Client: The target is an isochorismatase-like domain-containing protein from Bacillus: MKQTLLVIDAQQALIDGSHGESSPVFNKEQLIRNINLVIGKAREKDIPAVFVRDLDIAGGEGEGFQVHNGIEVPEDAVTFNKTATNSFHGTGLLEHLRSQEIEHLVIMGCATQYALTLRSGRPQSADLMSL

The starting nanobody, numbered sequentially, is: QVQLVESGGGSVQPGGSLRLSCVVSGYTFDIAVIGWFRQVPGKGLEWVSGIIRIIGLPYYADSVKGRFTISQDNAKNTVYLQMNSLKPEDTAMYYCAAGGVSLRDPDAMDYWGKGTQVTVSS

Folding the sequences together gives this model.
């Protein structure tokens, strides 16, 4: 079964907040722990991880733009950039996902977690999302 | 509560076009996919197309690839199915559905619309 882990907008400034603004993340320590747990499970199963950063976070540069330093980003992870206006098109992400012929997609972000089966049949319990 | 309301069905000649709309109200975070299914009387549901809501990634059944386009307008909480080059075999009741665990399995969909009829005939 071909699986991919997709982590969206798990960026320093969004999770910790920036100067003058509080973070929209309710429980950042839990969020970071959950993301790292899933990354660890994915590494154990040789499931690739893909990260997406939003260029509108921290102006698209600096420490605030980077994936949060508490997240254990795999060295071989693929990263794409997008804008906040739902502009996943033209980023390379959608072409990448299509080329992988993915059967199961786990999506994590600051407010969302999904484990999706993309082929026919009933959803399988994904080890990555044992909740 | 989540409600799905389809519109845009009707009768057209072969080669014609229709655009279906699915307006979603009462979104919850457990809605990861929105899709279209169709049913010919006496047959089971057939998955037509789906979209992964958060990233806008569309998928299509082989029978409609190149002819149908699914899209979303998040500002209007609406998913569209643009149907071009329609054929008589596309005649069916079309349903919008939403769920959190499977793109294509109707048994995994938590919410359904009432359907809109599409008829393609001379």
């Amino acid at each position: 079964m071909k699986q991919t882990l997709l982590v969206i907008d798990a960026q320093q400034a969004l999770i910790d907040g920036s100067h003058g603004e509080s973070s929209p993340v309710f429980n950042k320590e839990q969020l970071i722990r959950n993301i790292n747990l899933v990354i660890g499970k994915a590494r154990e199963k040789d499931i690739p991880a893909v990260f997406v950063r939003d260029l509108d976070i921290a102006g698209g540069e600096g420490e605030g733009f980077q994936v949060h330093n508490g997240i254990e980003v795999p060295e071989d992870a693929v990263t794409f950039n997008k804008t906040a206006t739902n502009s996943f098109h033209g980023t390379g992400l959608l072409e990448h996902l299509r080329s992988q012929e993915i059967e199961h997609l786990v999506i994590m972000g600051c407010a969302t977690q999904y484990a999706l089966t993309l082929r026919s049949g009933r959803p399988q319990s994904a080890d990555l999302m044992s909740l | 509560q989540v409600q799905l309301v389809e519109s845009g069905g009707g009768s057209v000649q072969p080669g014609g076009s229709l655009r279906l709309s699915c307006v979603v109200s009462g979104y919850t975070f457990d809605i990861a996919v929105i899709g279209w299914f169709r049913q010919v009387p006496g047959k089971g549901l057939e998955w037509v197309s789906g979209i992964i809501r958060i990233i806008g990634l569309p998928y299509y059944a082989d029978s409609v690839k190149g002819r149908f386009t699914i899209s979303q307008d998040n500002a209007k909480n609406t998913v569209y199915l643009q149907m071009n080059s329609l054929k008589p075999e596309d005649t069916a009741m079309y349903y919008c559905a939403a769920g959190g665990v499977s793109l294509r399995d109707p048994d995994a969909m938590d919410y359904w619309g009432k359907g809109t009829q599409v008829t393609v005939s001379s």

Consultant: Every structure and binding effect here is a computational prediction, not a measurement.

Client: What does I54Y do to the nanobody?

Consultant: It is predicted to be strongly deleterious. In the parent, CDR2's Ile54 rests against target Ile107 and Thr112, but the mutant has no reliable binding pose. Tyrosine's ring is probably too large for that spot.

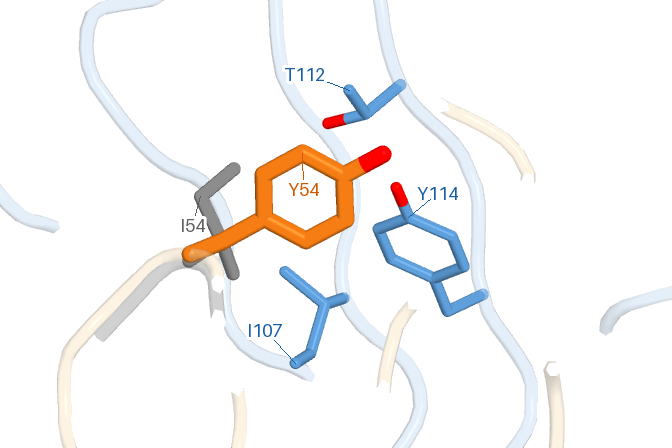
I54Y overlaid on the parent's pose near Ile107, Thr112 and Tyr114, with the old side chain gray, the new orange and target residues blue. Throughout, dashed lines are the polar contacts of just the one model drawn; the text counts only contacts that most of the models share.

Client: What about L57M, also in CDR2?

Consultant: This mutant is expected to be a much stronger binder and becomes the parent. Leu57 contacts Leu94 and Leu97 on a target helix; methionine keeps both and adds Arg98. Its longer, flexible chain likely follows the helix further while staying hydrophobic.

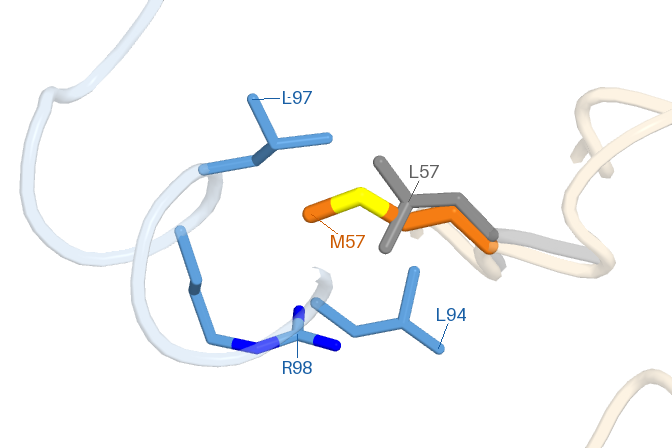
L57M beside target Leu94, Leu97 and Arg98.

Client: And I52T on that new parent?

Consultant: It scores far below the parent. Ile52 in CDR2 lies against Leu116 on a target strand, whereas threonine leaves the docking uncertain. A smaller, polar side chain is presumably a poor partner for leucine.

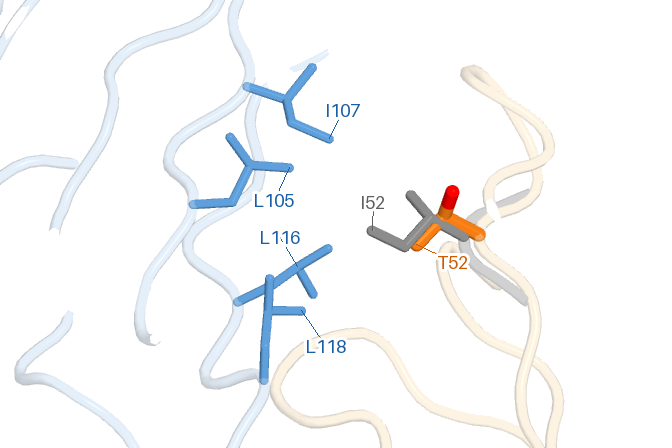
I52T overlaid on the parent's pose, with target Leu105, Ile107, Leu116 and Leu118.

Client: How does G100L in CDR3 fare?

Consultant: It is expected to hurt badly. Gly100 only grazes target Tyr114, Ala115 and Leu116, and with leucine no dependable complex emerges. There may be no room for a side chain, or the loop may need glycine's backbone freedom.

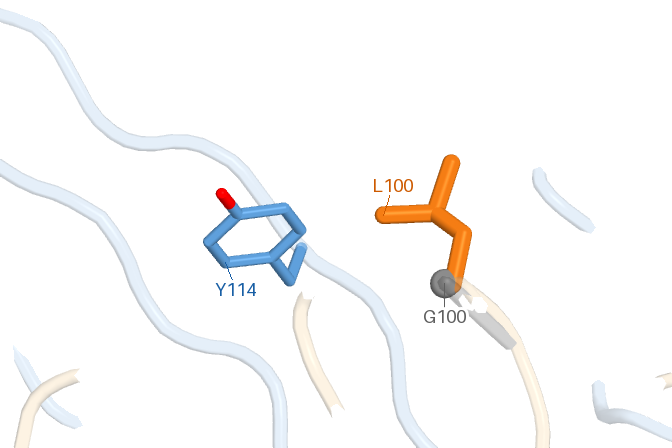
G100L overlaid on the parent's pose near target Tyr114.

Client: What happens with P58E/L103F?

Consultant: The pair is predicted to be highly deleterious. Pro58 in CDR2 brushes target Arg98, while Leu103 in CDR3 forms a backbone-to-backbone hydrogen bond with target Thr117 and leans on Leu118. The mutant cannot be placed reliably, and this result alone cannot say which substitution is responsible.

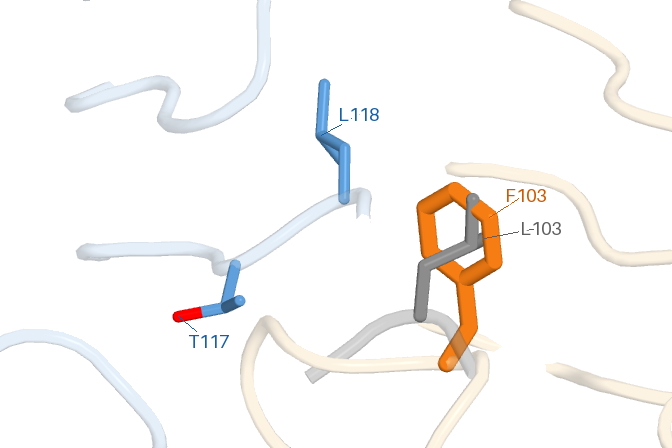
L103F overlaid on the parent's pose, with target Thr117 and Leu118.

Client: And V101P in CDR3?

Consultant: Expect a much weaker binder, with no trustworthy pose. Val101 also hydrogen-bonds to the backbone of target Thr117 through its own backbone. Proline lacks an amide hydrogen and restricts the chain's shape, either of which could upset that pairing.

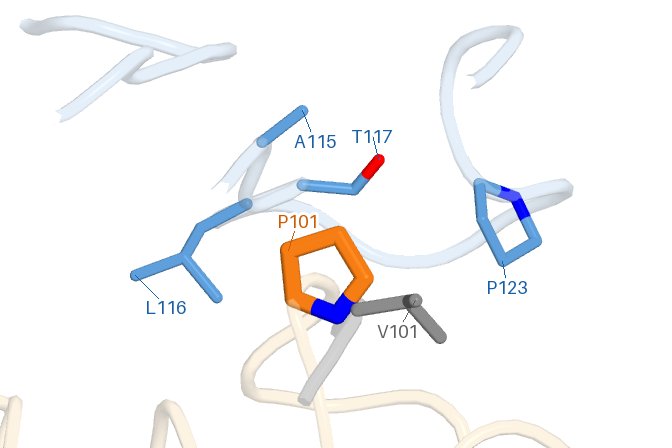
V101P overlaid on the parent's pose, with target Ala115, Leu116, Thr117 and Pro123.

Client: How does G100I compare?

Consultant: It too scores far below the parent. Glycine's light contact with target residues 114 to 116 gives way to an uncertain complex. Two bulky replacements now suggest that a lightly contacting position need not offer free space.

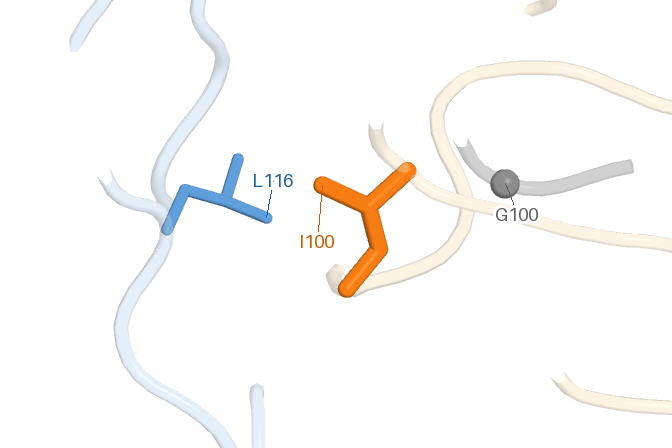
G100I beside target Leu116.

Client: What about F29S/R104E?

Consultant: Together they are expected to hurt severely. Phe29 in CDR1 makes a backbone hydrogen bond to target Tyr114, and Arg104 in CDR3 lies against target Arg119; the mutant has no convincing pose. Losing an aromatic ring might reshape CDR1, and the charge reversal might disturb CDR3, but the effects cannot be separated.

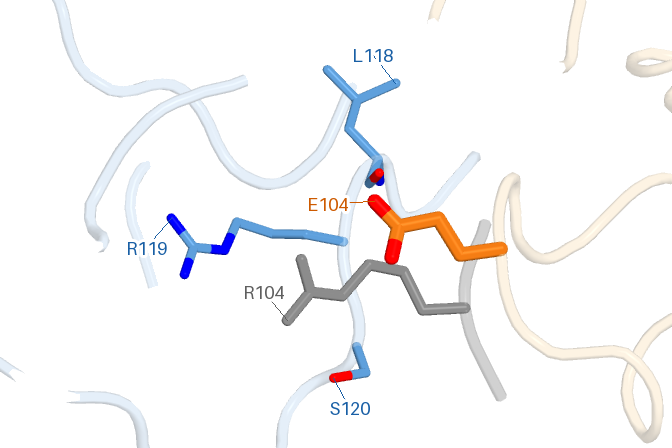
R104E with target Leu118, Arg119 and Ser120.

Client: And D30H/P58L?

Consultant: That is predicted to be neutral, so the parent stays. His30, like Asp30 in CDR1, just skims target Tyr114. Leu58 gains a backbone hydrogen bond to target Arg98. Elsewhere, binder Ile52 picks up target Leu118 while binder Ile54 loses target Ile107, so gains and losses may cancel.

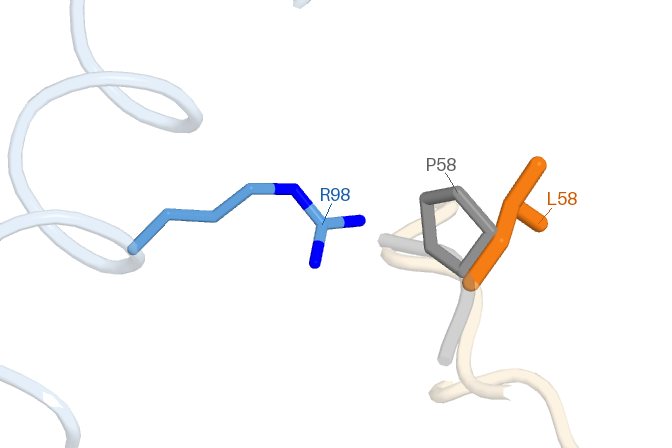
P58L beside target Arg98.

Client: What does I55L do?

Consultant: It is predicted to be strongly deleterious. Ile55 in CDR2 nestles against target Leu6, Phe88 and Leu94, yet its isomer yields no reliable pose. Leucine is similarly hydrophobic but branches further from the backbone, so shape probably matters here.

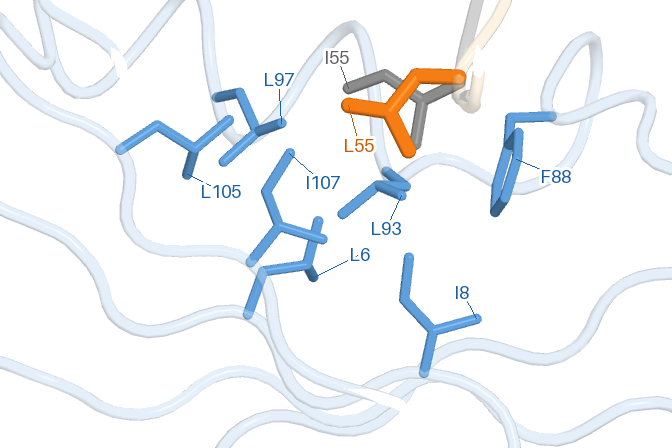
I55L among target Leu6, Ile8, Phe88, Leu93, Leu97, Leu105 and Ile107.

Client: How about I54V/V101L?

Consultant: This mutant is expected to be a far weaker binder, and its placement is unresolved. The parent's Ile54 touches target Ile8, Ile107 and Thr112, and its Val101 pairs with the target's Thr117 backbone. Valine could underfill the first site or leucine crowd the second; neither is isolated.

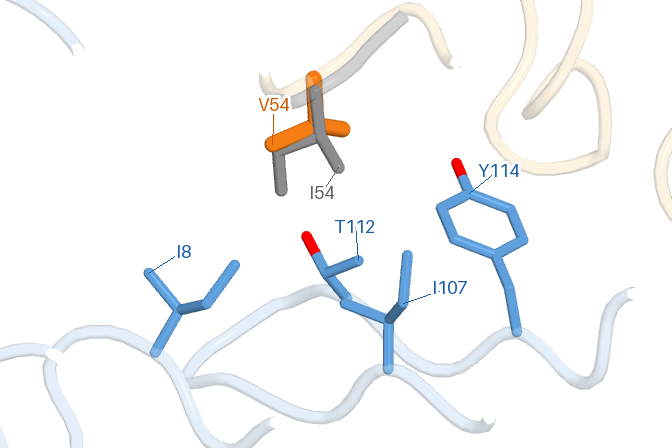
I54V overlaid on the parent's pose, with target Ile8, Ile107, Thr112 and Tyr114.

Client: And I55Y/R104H?

Consultant: It scores well below the parent, without a credible pose. Ile55's fit against target Leu6, Phe88 and Leu94 is at stake, as is Arg104's contact with target Arg119. Tyrosine seems unlikely to fit where leucine does not, though histidine may contribute too.

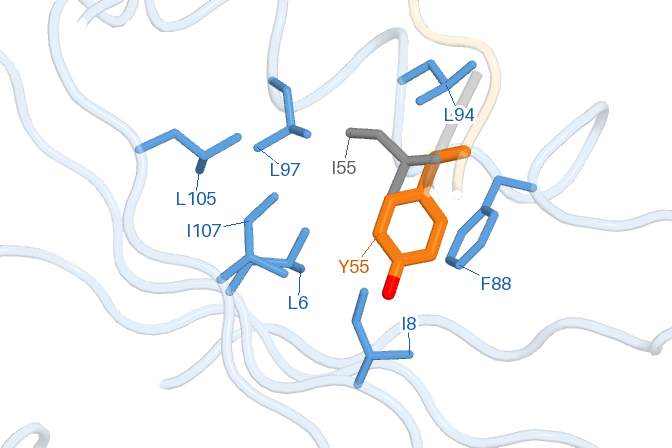
I55Y overlaid on the parent's pose, with target Leu6, Ile8, Phe88, Leu94, Leu97, Leu105 and Ile107.

Client: What is the prediction for I52W?

Consultant: It is expected to hurt greatly. Isoleucine's contact with target Leu116 is replaced by no clear binding arrangement. With both threonine and tryptophan disfavored, the position appears to need a medium-sized hydrophobic side chain.

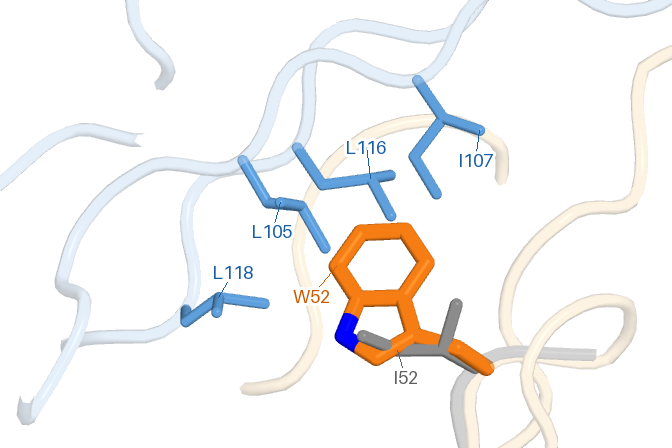
I52W overlaid on the parent's pose, with target Leu105, Ile107, Leu116 and Leu118.

Client: What about P58D?

Consultant: It is predicted to be beneficial and is carried forward. Where proline hardly reaches target Arg98, aspartate makes both a backbone hydrogen bond and a salt bridge. A negative charge plausibly suits that arginine, since Leu58 made the hydrogen bond without a net gain, albeit alongside D30H.

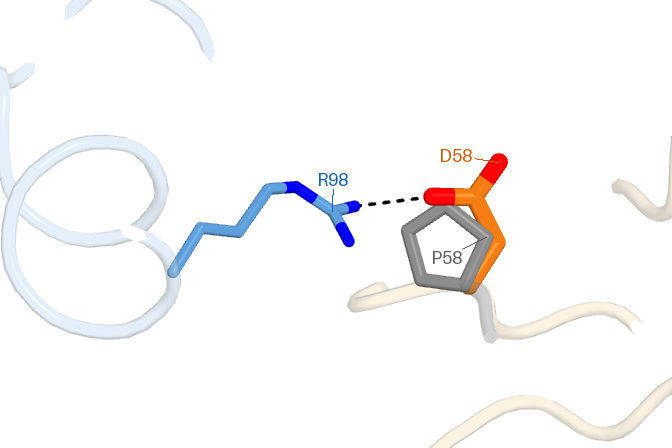
P58D beside target Arg98.

Client: And R104Y?

Consultant: The mutant scores far below the new parent. Arg104 runs alongside Arg119 in a target loop, while tyrosine leaves the pose in doubt. The contacts give no clear reason, though a flexible, positively charged chain may suit this position better than a ring.

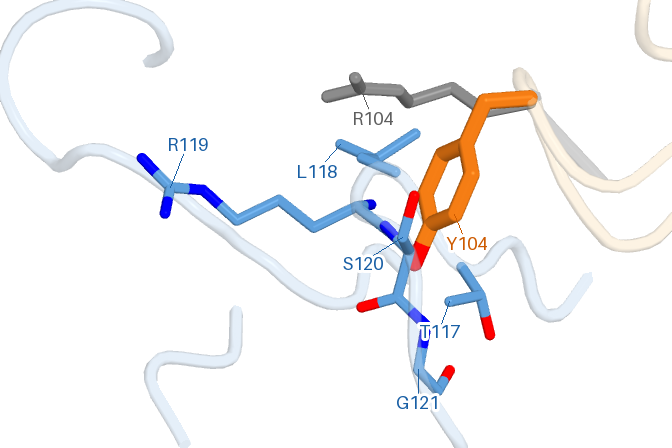
R104Y overlaid on the parent's pose, with target Thr117, Leu118, Arg119, Ser120 and Gly121.

Client: How does R104K/A108M fare?

Consultant: It is expected to be a stronger binder and becomes the parent. Lys104 keeps the positive charge but trades close contact with target Arg119 for light touches on Leu118, Arg119 and Ser120. Also in CDR3, Ala108 has no consistent contact, while Met108 just reaches target Arg122 and Pro123. Such faint contacts do not explain the gain, and neither substitution can be credited alone.

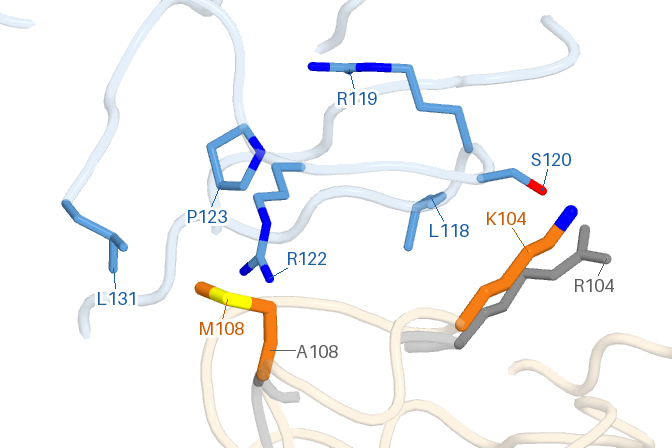
R104K/A108M with target Leu118, Arg119, Ser120, Arg122, Pro123 and Leu131.

Client: What about D58E?

Consultant: It is predicted to be neutral, so aspartate stays. Glutamate keeps the backbone hydrogen bond to target Arg98 but loses the salt bridge, suggesting that nearby negative charge may matter more than that exact bridge. It also points to L103F as the likelier liability in P58E/L103F.

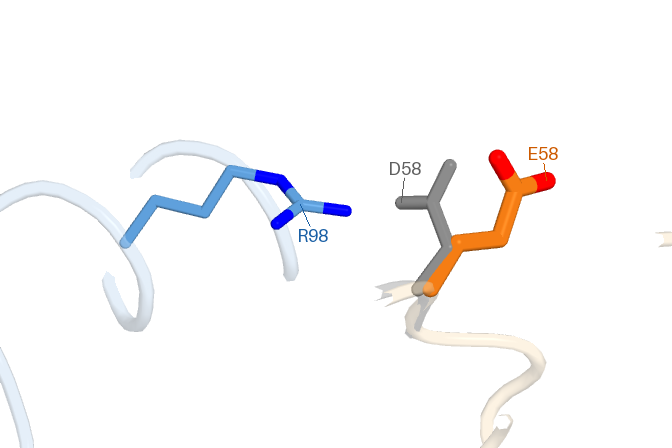
D58E beside target Arg98.

Client: Which design comes out best overall?

Consultant: L57M/P58D/R104K/A108M, which is expected to be a much stronger binder than the starting nanobody and has a confidently modelled interface. Its sequence is: QVQLVESGGGSVQPGGSLRLSCVVSGYTFDIAVIGWFRQVPGKGLEWVSGIIRIIGMDYYADSVKGRFTISQDNAKNTVYLQMNSLKPEDTAMYYCAAGGVSLKDPDMMDYWGKGTQVTVSS

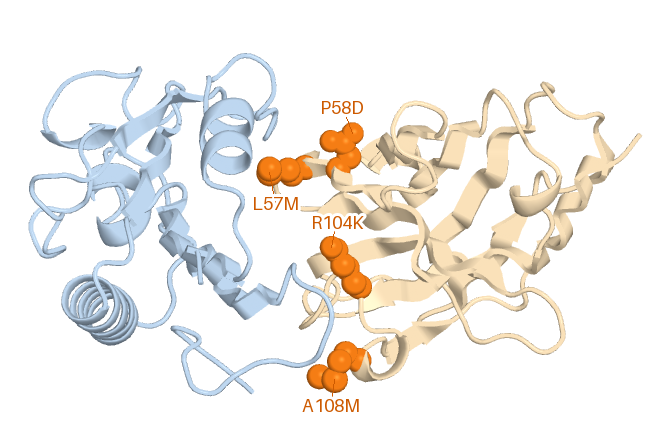
The final complex, with the target pale blue, the binder pale orange and side chains that differ from the start as orange spheres.

Client: What does this target want from a binder?

Consultant: The predictions favor a closely fitted hydrophobic CDR2: Ile52 against target Leu116 and Leu118, Ile54 against Ile107 and Thr112, and Ile55 against Leu6, Phe88 and Leu94. At the target helix, they favor a flexible Met57 along Leu94, Leu97 and Arg98, with an acidic residue 58 beside that arginine.

CDR1 holds target Tyr114 through Phe29's backbone, with binder Ala32 and Val33 covering Leu116. CDR3 pairs the backbones of Val101 and Leu103 with target Thr117, and its Asp107 forms a salt bridge with target Arg122. Lys104 and Met108 are favored as a pair.

The predictions argue against aromatic rings at binder positions 52, 54 and 104, threonine at 52, even leucine at 55, bulk in place of Gly100, and proline at 101.